The starting design is a 125-residue nanobody set against a THAP-type domain-containing protein from the mussel Mytilus galloprovincialis. Every structure and outcome here is computed, and no affinity has been measured.

Target sequence: MPKTCCAVGCQNHNMMLKSLSFHKFPKDQERFNLWLTALKRDRPDGTPWIPTKNSVVCNAHFISGKPSSDQTHPDYVPTLFNYNTNVSSKKQQQQKTSEAC

Starting nanobody: DVQLVESGGGSVQAGGSLRLSCAASGKIEDSDVMGWFRQAPGKEREGVAAGLELYNYRYYADSVKGRFTVSLDNAENTVYLQMNSLKPEDTALYYCAAILPGDDYYFAVENVNYWGQGTQVTVSS

Backbone model:
């Protein structure tokens, strides 16, 4: 079953790149909400995106290449995203836009 | 097949409280999204609140944050909406909704797999 990264603008999936790893959302409520906020996938009209049990974030979005459960580690939350507009991206997240990940 | 039956609607004065219940005929799993939509006369159906037990995640529309609380009881196959500090603008037909796992999970009308028949909430000033 193919696993495709859920980050906006990322097209990585487990059948393309041999060195990629894919990580499910943490079940800890605080960390889950931080990951959700970092991904910014809500529709521009405010309609919330809700991950499934199968939603994954690939290693490319972590500084060390993997998440960390240590609250003091910079990879506690994914941070490396190609959308660098520095404005809220709410209007574009539900559309598949051309992107690099 | 899942059947959803709402109850708990009624008339209340502004500032009052109501608690809606929605009983499901089938199992509600931790991975299912359960929630509430509402439709006022002449308006489109809008999302109000949603819950996903898998991540202990709750969503609330901005217009109801701090006043409404959604909760899920998977042992009883029931979802609840506690509505406090009710305002006349909360008057609407309230629908229980279930979204089962799929590829895209937006809490939106087009993604709802099962609807209840609705329960009326009327808030008078």

Residues are numbered sequentially along each chain, not by an antibody scheme. The nanobody's CDR2 lies across the target's Phe25, Pro26, Gln29, Phe32 and Leu36 and reaches the loop around Pro51. Its CDR3 follows that same target loop from Arg41 to Thr52, pairing backbone to backbone with Pro48 and Ile50. From CDR1, Val33 touches the target's Ile50. Each variant is compared with its parent, the best design up to that point.

Asn56 in CDR2 rests against the target's Gln29 and hydrogen-bonds to it through both backbone and side chain. Does Asn56→His give better predicted affinity than the starting design has? Yes, it does, and His56 is carried forward. Histidine keeps the backbone bond and the packing but gives up the side-chain bond. Elsewhere, the binder's Leu54 reaches the target's Lys27 and its Asp104 forms a salt bridge with Arg41, so the gain may come from a subtle reseating of the loops.

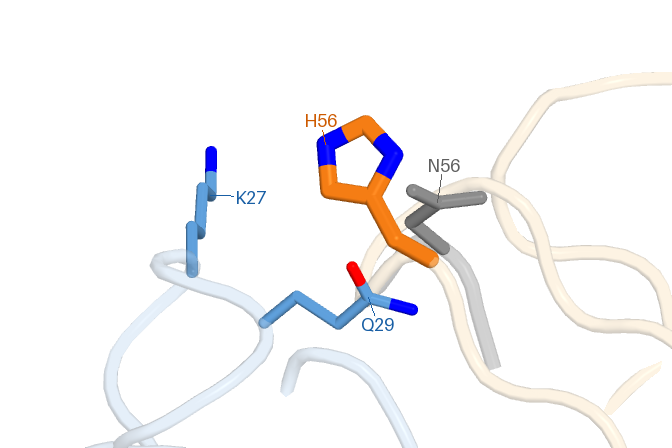
Asn56→His beside Lys27 and Gln29, with the old side chain gray, the new one orange and target residues blue. Dashes in these pictures mark polar contacts in a single prediction; the text goes by what most predictions agree on, which may be fewer bonds.

Leu54 in CDR2 touches the target's Lys27 and Lys53. Tyr106 in CDR3 hydrogen-bonds to the backbone of the target's Arg41 and lies against Arg43, Thr47, Pro48 and Trp49. Does Leu54→Phe/Tyr106→Gln make a better binder? No, it is predicted to make a worse one. Phe54 keeps both lysine contacts, whereas Gln106 loses the hydrogen bond and touches only Arg43 and Trp49. That points to the missing tyrosine, although the substitutions are not separated.

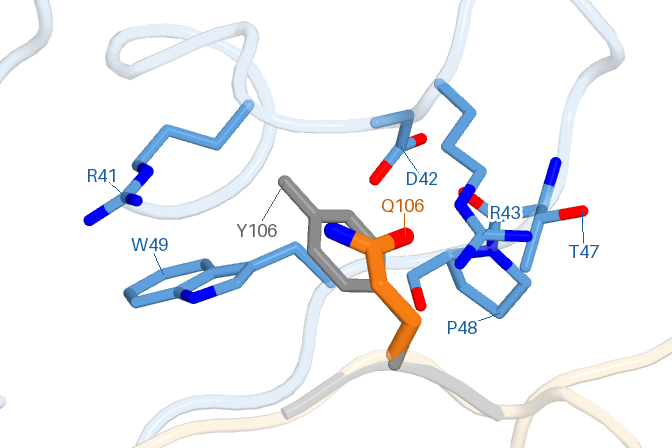
Tyr106→Gln among the target's Arg41, Asp42, Arg43, Thr47, Pro48 and Trp49.

Tyr55 in CDR2 nestles among the target's Phe25, Pro26, Lys27, Phe32 and Pro51 and hydrogen-bonds to the Thr52 backbone, while Asp104 in CDR3 pairs with Arg41. Is Tyr55→Ala/Asp104→Glu stronger or weaker than the parent? It is predicted to be far weaker, with no reliable binding arrangement. Glutamate preserves the charge, but alanine cannot fill a ring's place in a largely nonpolar pocket, making it the likelier cause.

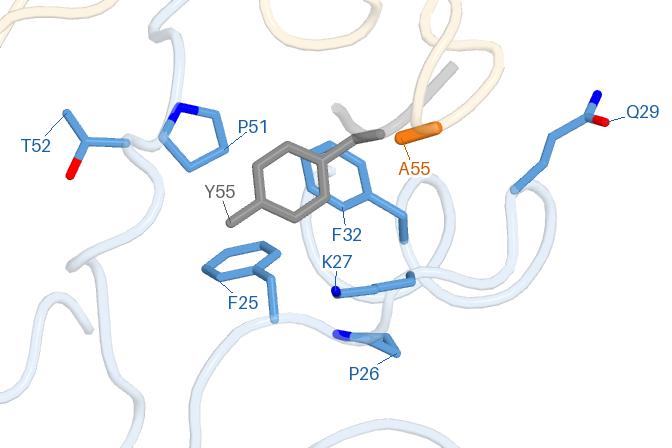
Tyr55→Ala with the target's Phe25, Pro26, Lys27, Gln29, Phe32, Pro51 and Thr52.

His56 sits against the target's Gln29, and Ala108 in CDR3 just grazes Arg43 and Thr47. Is it true that His56→Asn/Ala108→Gly would impair recognition? True, modelled recognition suffers. Asn56 hydrogen-bonds to Gln29 but lacks histidine's backbone bond and packing, and Gly108 grazes only Thr47. The binder's Leu54 also loses Lys27, and Tyr55 loses Pro26. This agrees with the earlier preference for histidine over asparagine, though a more flexible glycine could contribute.

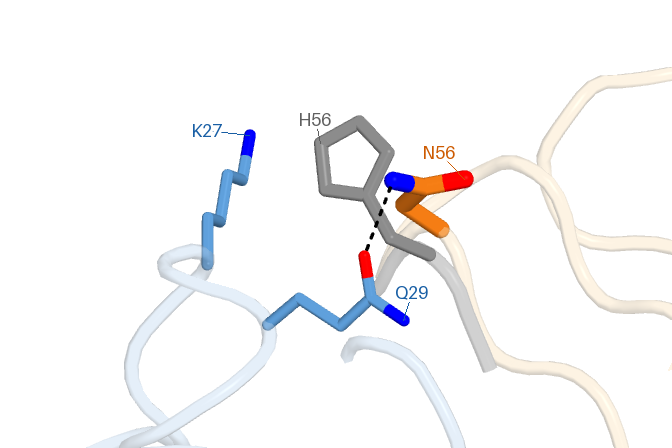
His56→Asn near the target's Lys27 and Gln29.

The parent's Tyr106 spans the target loop from Arg41 to Trp49. Will the target be bound less tightly after Tyr106→Glu? Yes, far less tightly in the prediction, which finds no convincing placement. An acid might seem a natural partner for Arg41 and Arg43, but charge apparently cannot replace a broad ring lying against Pro48 and Trp49.

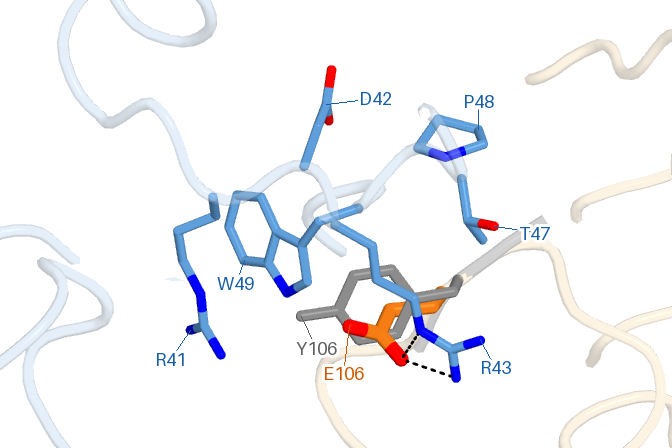
Tyr106→Glu with the target's Arg41, Asp42, Arg43, Thr47, Pro48 and Trp49.

Tyr59 in CDR2 leans on the target's Pro48. Can you order Tyr59→Asn without worrying about losing binding? No, predicted binding drops sharply, and the complex cannot be modelled with confidence. Aromatic rings stack well on proline, and a short polar amide probably leaves Pro48 poorly covered.

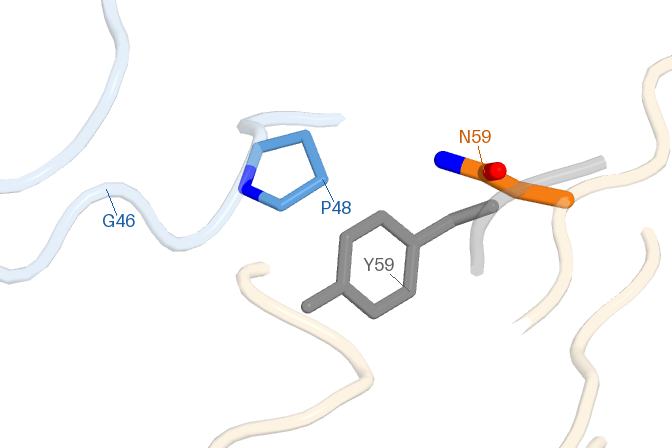
Tyr59→Asn beside the target's Gly46 and Pro48.

Tyr57 in CDR2 covers the target's Phe32, Leu36 and Ile50. Does Tyr57→Arg improve on the parent's affinity? No, computed affinity is far poorer, and no dependable pose emerges. The patch is hydrophobic, so burying a charge there is probably costly.

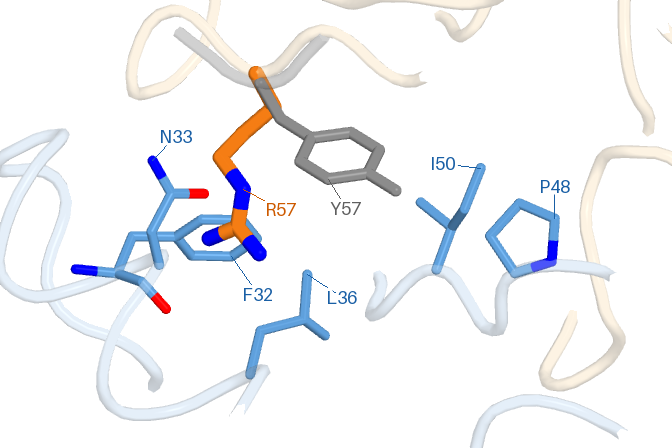
Tyr57→Arg, laid onto the parent's pose, with the target's Phe32, Asn33, Leu36, Pro48 and Ile50.

Ser31 in CDR1 only brushes the target's Lys53, and Leu54 touches both Lys27 and Lys53. Does Ser31→Asp/Leu54→Trp make a better binder? Yes, it is predicted to, and this variant becomes the parent. Asp31 settles against Lys53 and forms a salt bridge, while Trp54 keeps both lysine contacts. The binder's Tyr55 also gains Lys53, and Tyr105 gains Pro51. An acid suits a lysine's charged tip and a broad ring suits its hydrocarbon stem, so either substitution, or both, could be responsible.

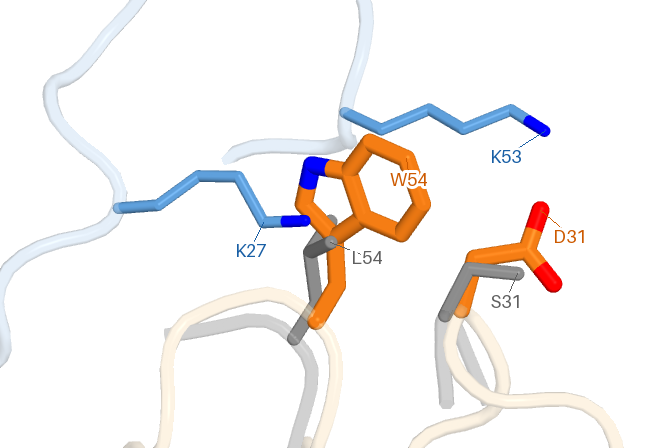
Ser31→Asp/Leu54→Trp with the target's Lys27 and Lys53.

Glu110 in CDR3 forms a salt bridge with the target's Arg43. Is Glu110→Lys a stronger binder than the parent, or a weaker one? Neither; it is predicted to bind about equivalently, and Glu110 stays. Lysine puts a like charge near Arg43 at no evident cost, perhaps because flexible side chains at the rim are screened by water.

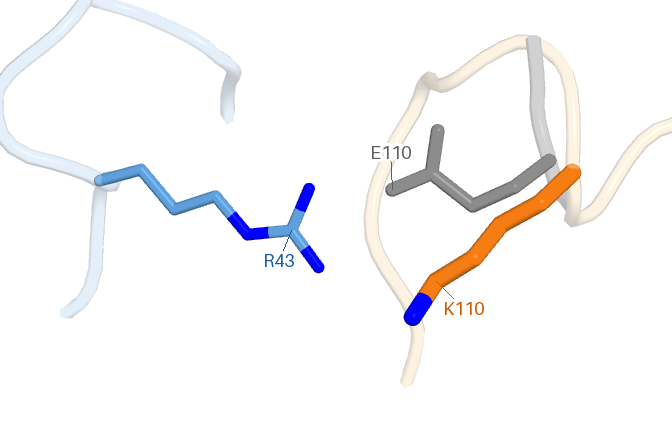
Glu110→Lys beside the target's Arg43.

Tyr55 now touches the target's Phe25, Pro26, Phe32, Pro51, Thr52 and Lys53, and Tyr59 still leans on Pro48. Would Tyr55→Pro/Tyr59→Val impair recognition? Yes, predicted recognition is badly impaired, leaving no trustworthy pose. Both rings disappear, and proline may also distort CDR2. The blame cannot be divided, but the result fits the earlier losses involving these positions.

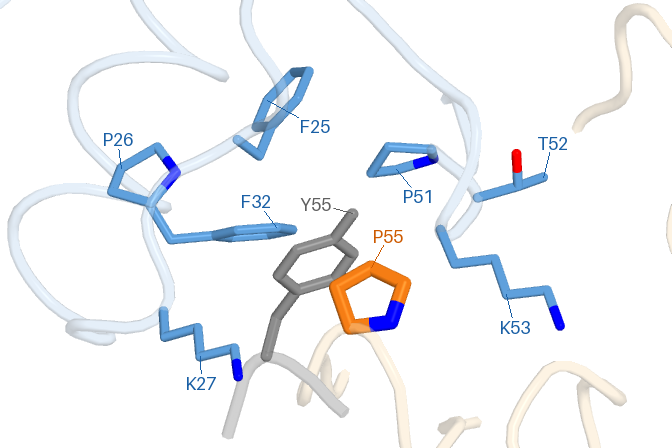
Tyr55→Pro with the target's Phe25, Pro26, Lys27, Phe32, Pro51, Thr52 and Lys53.

His56 touches the target's Gln29 and bonds to it through the binder's backbone. Will the target be held less tightly after His56→Ser? No, about equally tightly in the model, and the parent is kept. Serine preserves both interactions, though the binder's Tyr105 slips off Pro51. The histidine ring itself seems dispensable.

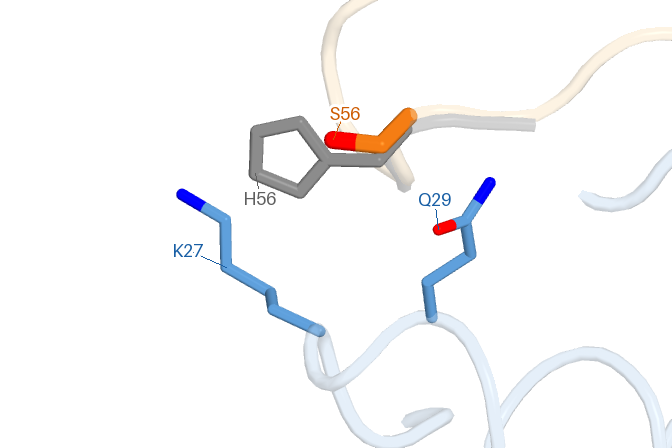
His56→Ser near the target's Lys27 and Gln29.

Tyr57 remains over the target's Phe32, Leu36 and Ile50. Could you order Tyr57→Pro without fear of losing binding? No, binding is expected to fall steeply, and the prediction settles on no credible complex. Proline is nonpolar, but it is short and constrains the backbone. Taken with the arginine result, this suggests that the patch needs a large, uncharged surface.

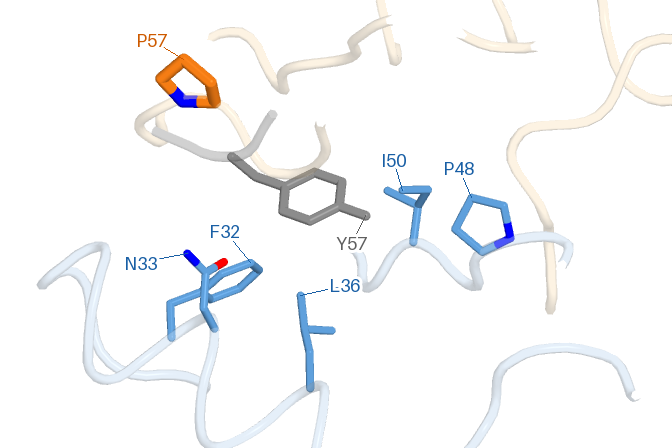
Tyr57→Pro with the target's Phe32, Asn33, Leu36, Pro48 and Ile50.

Consider His56 again, next to the target's Gln29. Does His56→Leu give better affinity than the parent has? No, predicted affinity is about equal, so histidine stays. Leucine keeps the backbone hydrogen bond but no longer packs against Gln29, while the binder's Tyr55 picks up Lys27. A bond made by the backbone can survive very different side chains, which may explain the tolerance.

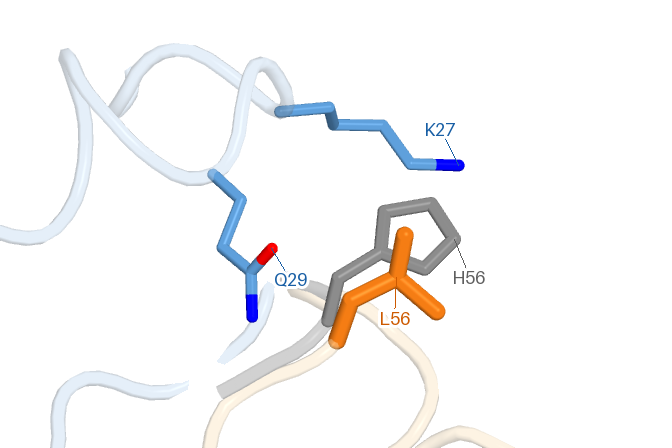
His56→Leu near the target's Lys27 and Gln29.

In CDR3, Tyr105 pairs its backbone with the target's Ile50 and rests against Ile50, Pro51 and Thr52. Phe107 pairs its backbone with Pro48 and covers that proline. Does Tyr105→Phe/Phe107→Asp make a better binder? No, a far worse one by prediction, with no well-supported pose. Position 105 loses only a hydroxyl, whereas position 107 trades a hydrophobic ring for a small acid. The aspartate is the likelier cause, though it is not tested alone.

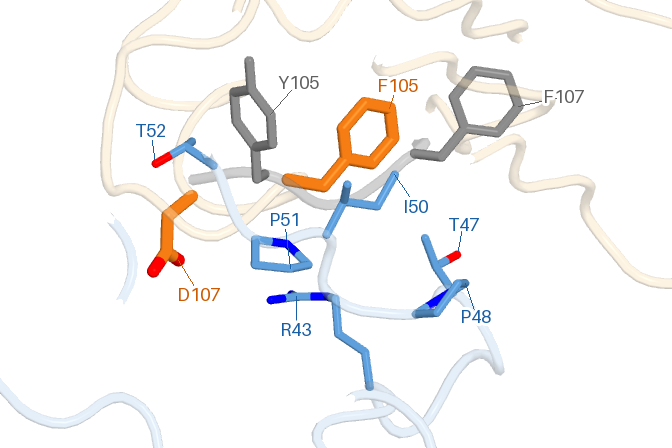
Tyr105→Phe/Phe107→Asp with the target's Arg43, Thr47, Pro48, Ile50, Pro51 and Thr52.

The parent still has Tyr105 lying along the target's Ile50, Pro51 and Thr52. Which better describes Tyr105→Arg, a stronger binder or a weaker one? A stronger one, according to the prediction, and it becomes the parent. Arginine keeps the backbone pairing and replaces ring packing with side-chain hydrogen bonds to the backbone of Ile50 and Pro51. Exposed carbonyls suit its hydrogen-bond donors, which may explain the gain. The binder's Asp31 trades its salt bridge for a hydrogen bond to the Lys53 backbone, and both Asp31 and Pro101 now touch Thr52.

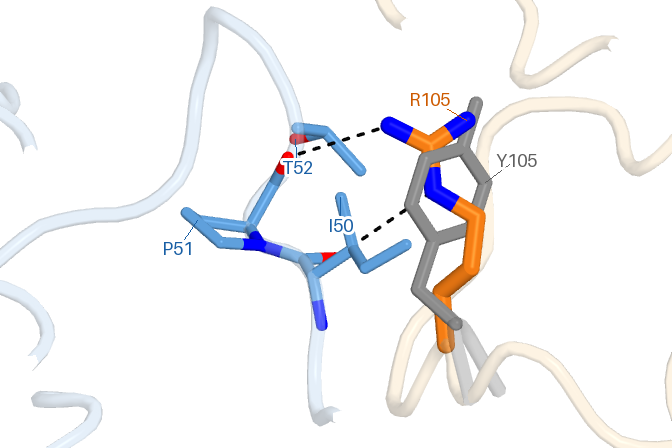
Tyr105→Arg with the target's Ile50, Pro51 and Thr52.

Next door, Tyr106 still bonds to the target's Arg41 backbone and lies against Arg43, Thr47, Pro48 and Trp49. Is it true that Tyr106→Val would impair recognition? True, the predicted loss is large. The pose shifts, leaving valine on Pro48 and Ile50 and bringing the binder's Arg105 close to the like-charged Arg43. The binder's Val33 loses Ile50, and Asp31 regains its salt bridge but loses Thr52 and the Lys53 backbone bond. Like glutamine and glutamate, valine lacks the ring that seems to anchor this loop.

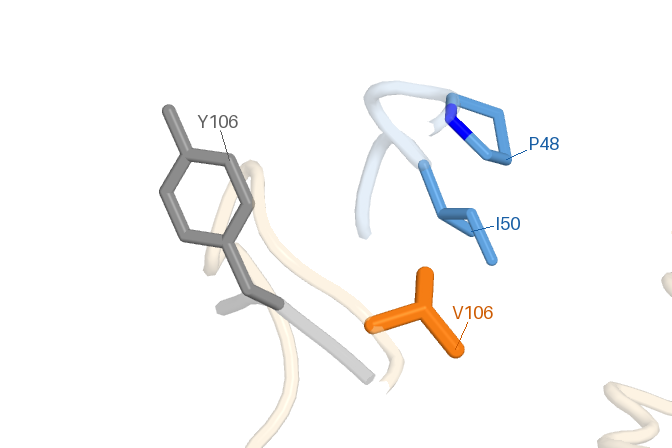
Tyr106→Val, with the old binder laid onto the new pose, beside the target's Pro48 and Ile50.

His56 retains its packing and backbone bond with the target's Gln29. Will binding be looser after His56→Gln? No, it is computed to be about as tight, and histidine is retained. Glutamine keeps both interactions, while the binder's Arg105 loses its side-chain bond to Ile50. Serine, leucine and glutamine all roughly match histidine, and the contacts do not fully explain why asparagine fares worse.

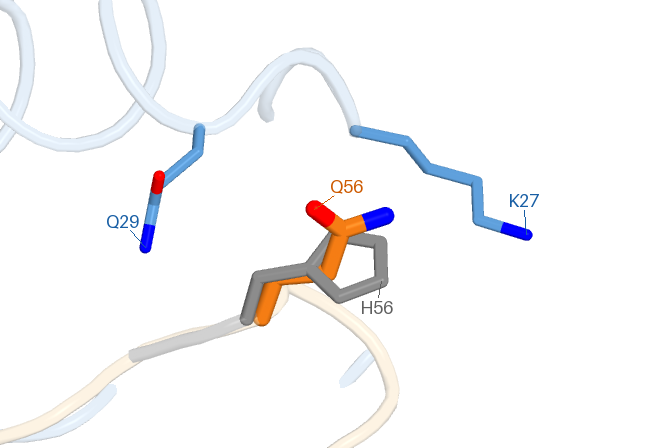
His56→Gln near the target's Lys27 and Gln29.

Gly102 in CDR3 makes only glancing contact with the target's Thr52. Can you order Gly102→Leu without worrying about binding? Yes, predicted binding holds about steady, and the parent stands. Leucine also just skims Thr52, so its extra bulk probably points away from the interface.

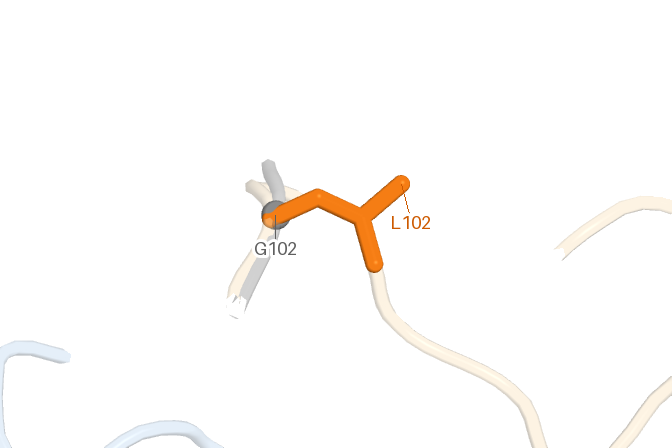
Gly102→Leu, with no target residue close enough to be drawn.

The best design overall carries Ser31→Asp/Leu54→Trp/Asn56→His/Tyr105→Arg. It is predicted to bind far better than the starting nanobody, although confidence in its modelled interface is only moderate.

Final nanobody: DVQLVESGGGSVQAGGSLRLSCAASGKIEDDDVMGWFRQAPGKEREGVAAGLEWYHYRYYADSVKGRFTVSLDNAENTVYLQMNSLKPEDTALYYCAAILPGDDRYFAVENVNYWGQGTQVTVSS

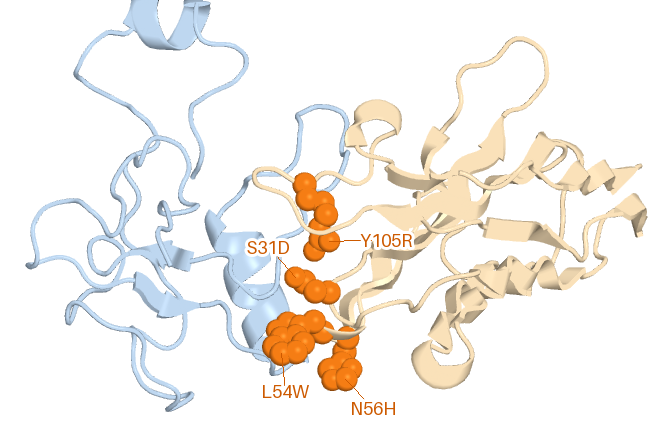
The final complex, with the target pale blue, the binder pale orange and the side chains that differ from the start shown as orange spheres.

The predictions favor a binder that covers this target's nonpolar patches with aromatic rings. The clearest cases are Tyr57 over the target's Phe32, Leu36 and Ile50, Tyr59 on Pro48, and Tyr106 along Arg41 to Trp49. Tyr55 in the pocket by Phe25 and Phe107 on Pro48 also appear important, though both are changed only in pairs. Smaller or charged residues and prolines are best avoided at these positions.

Around that core, the predictions favor keeping CDR3's backbone paired with the target's Pro48 and Ile50, with arginine at binder position 105 donating hydrogen bonds to the target's backbone. Asp31 and Trp54 are favored together near Lys53 and Lys27. Position 56 accepts varied side chains but appears to do less well with asparagine, while positions 102 and 110 are indifferent to the substitutions tried. Trading a core ring for a possible salt bridge is not favored.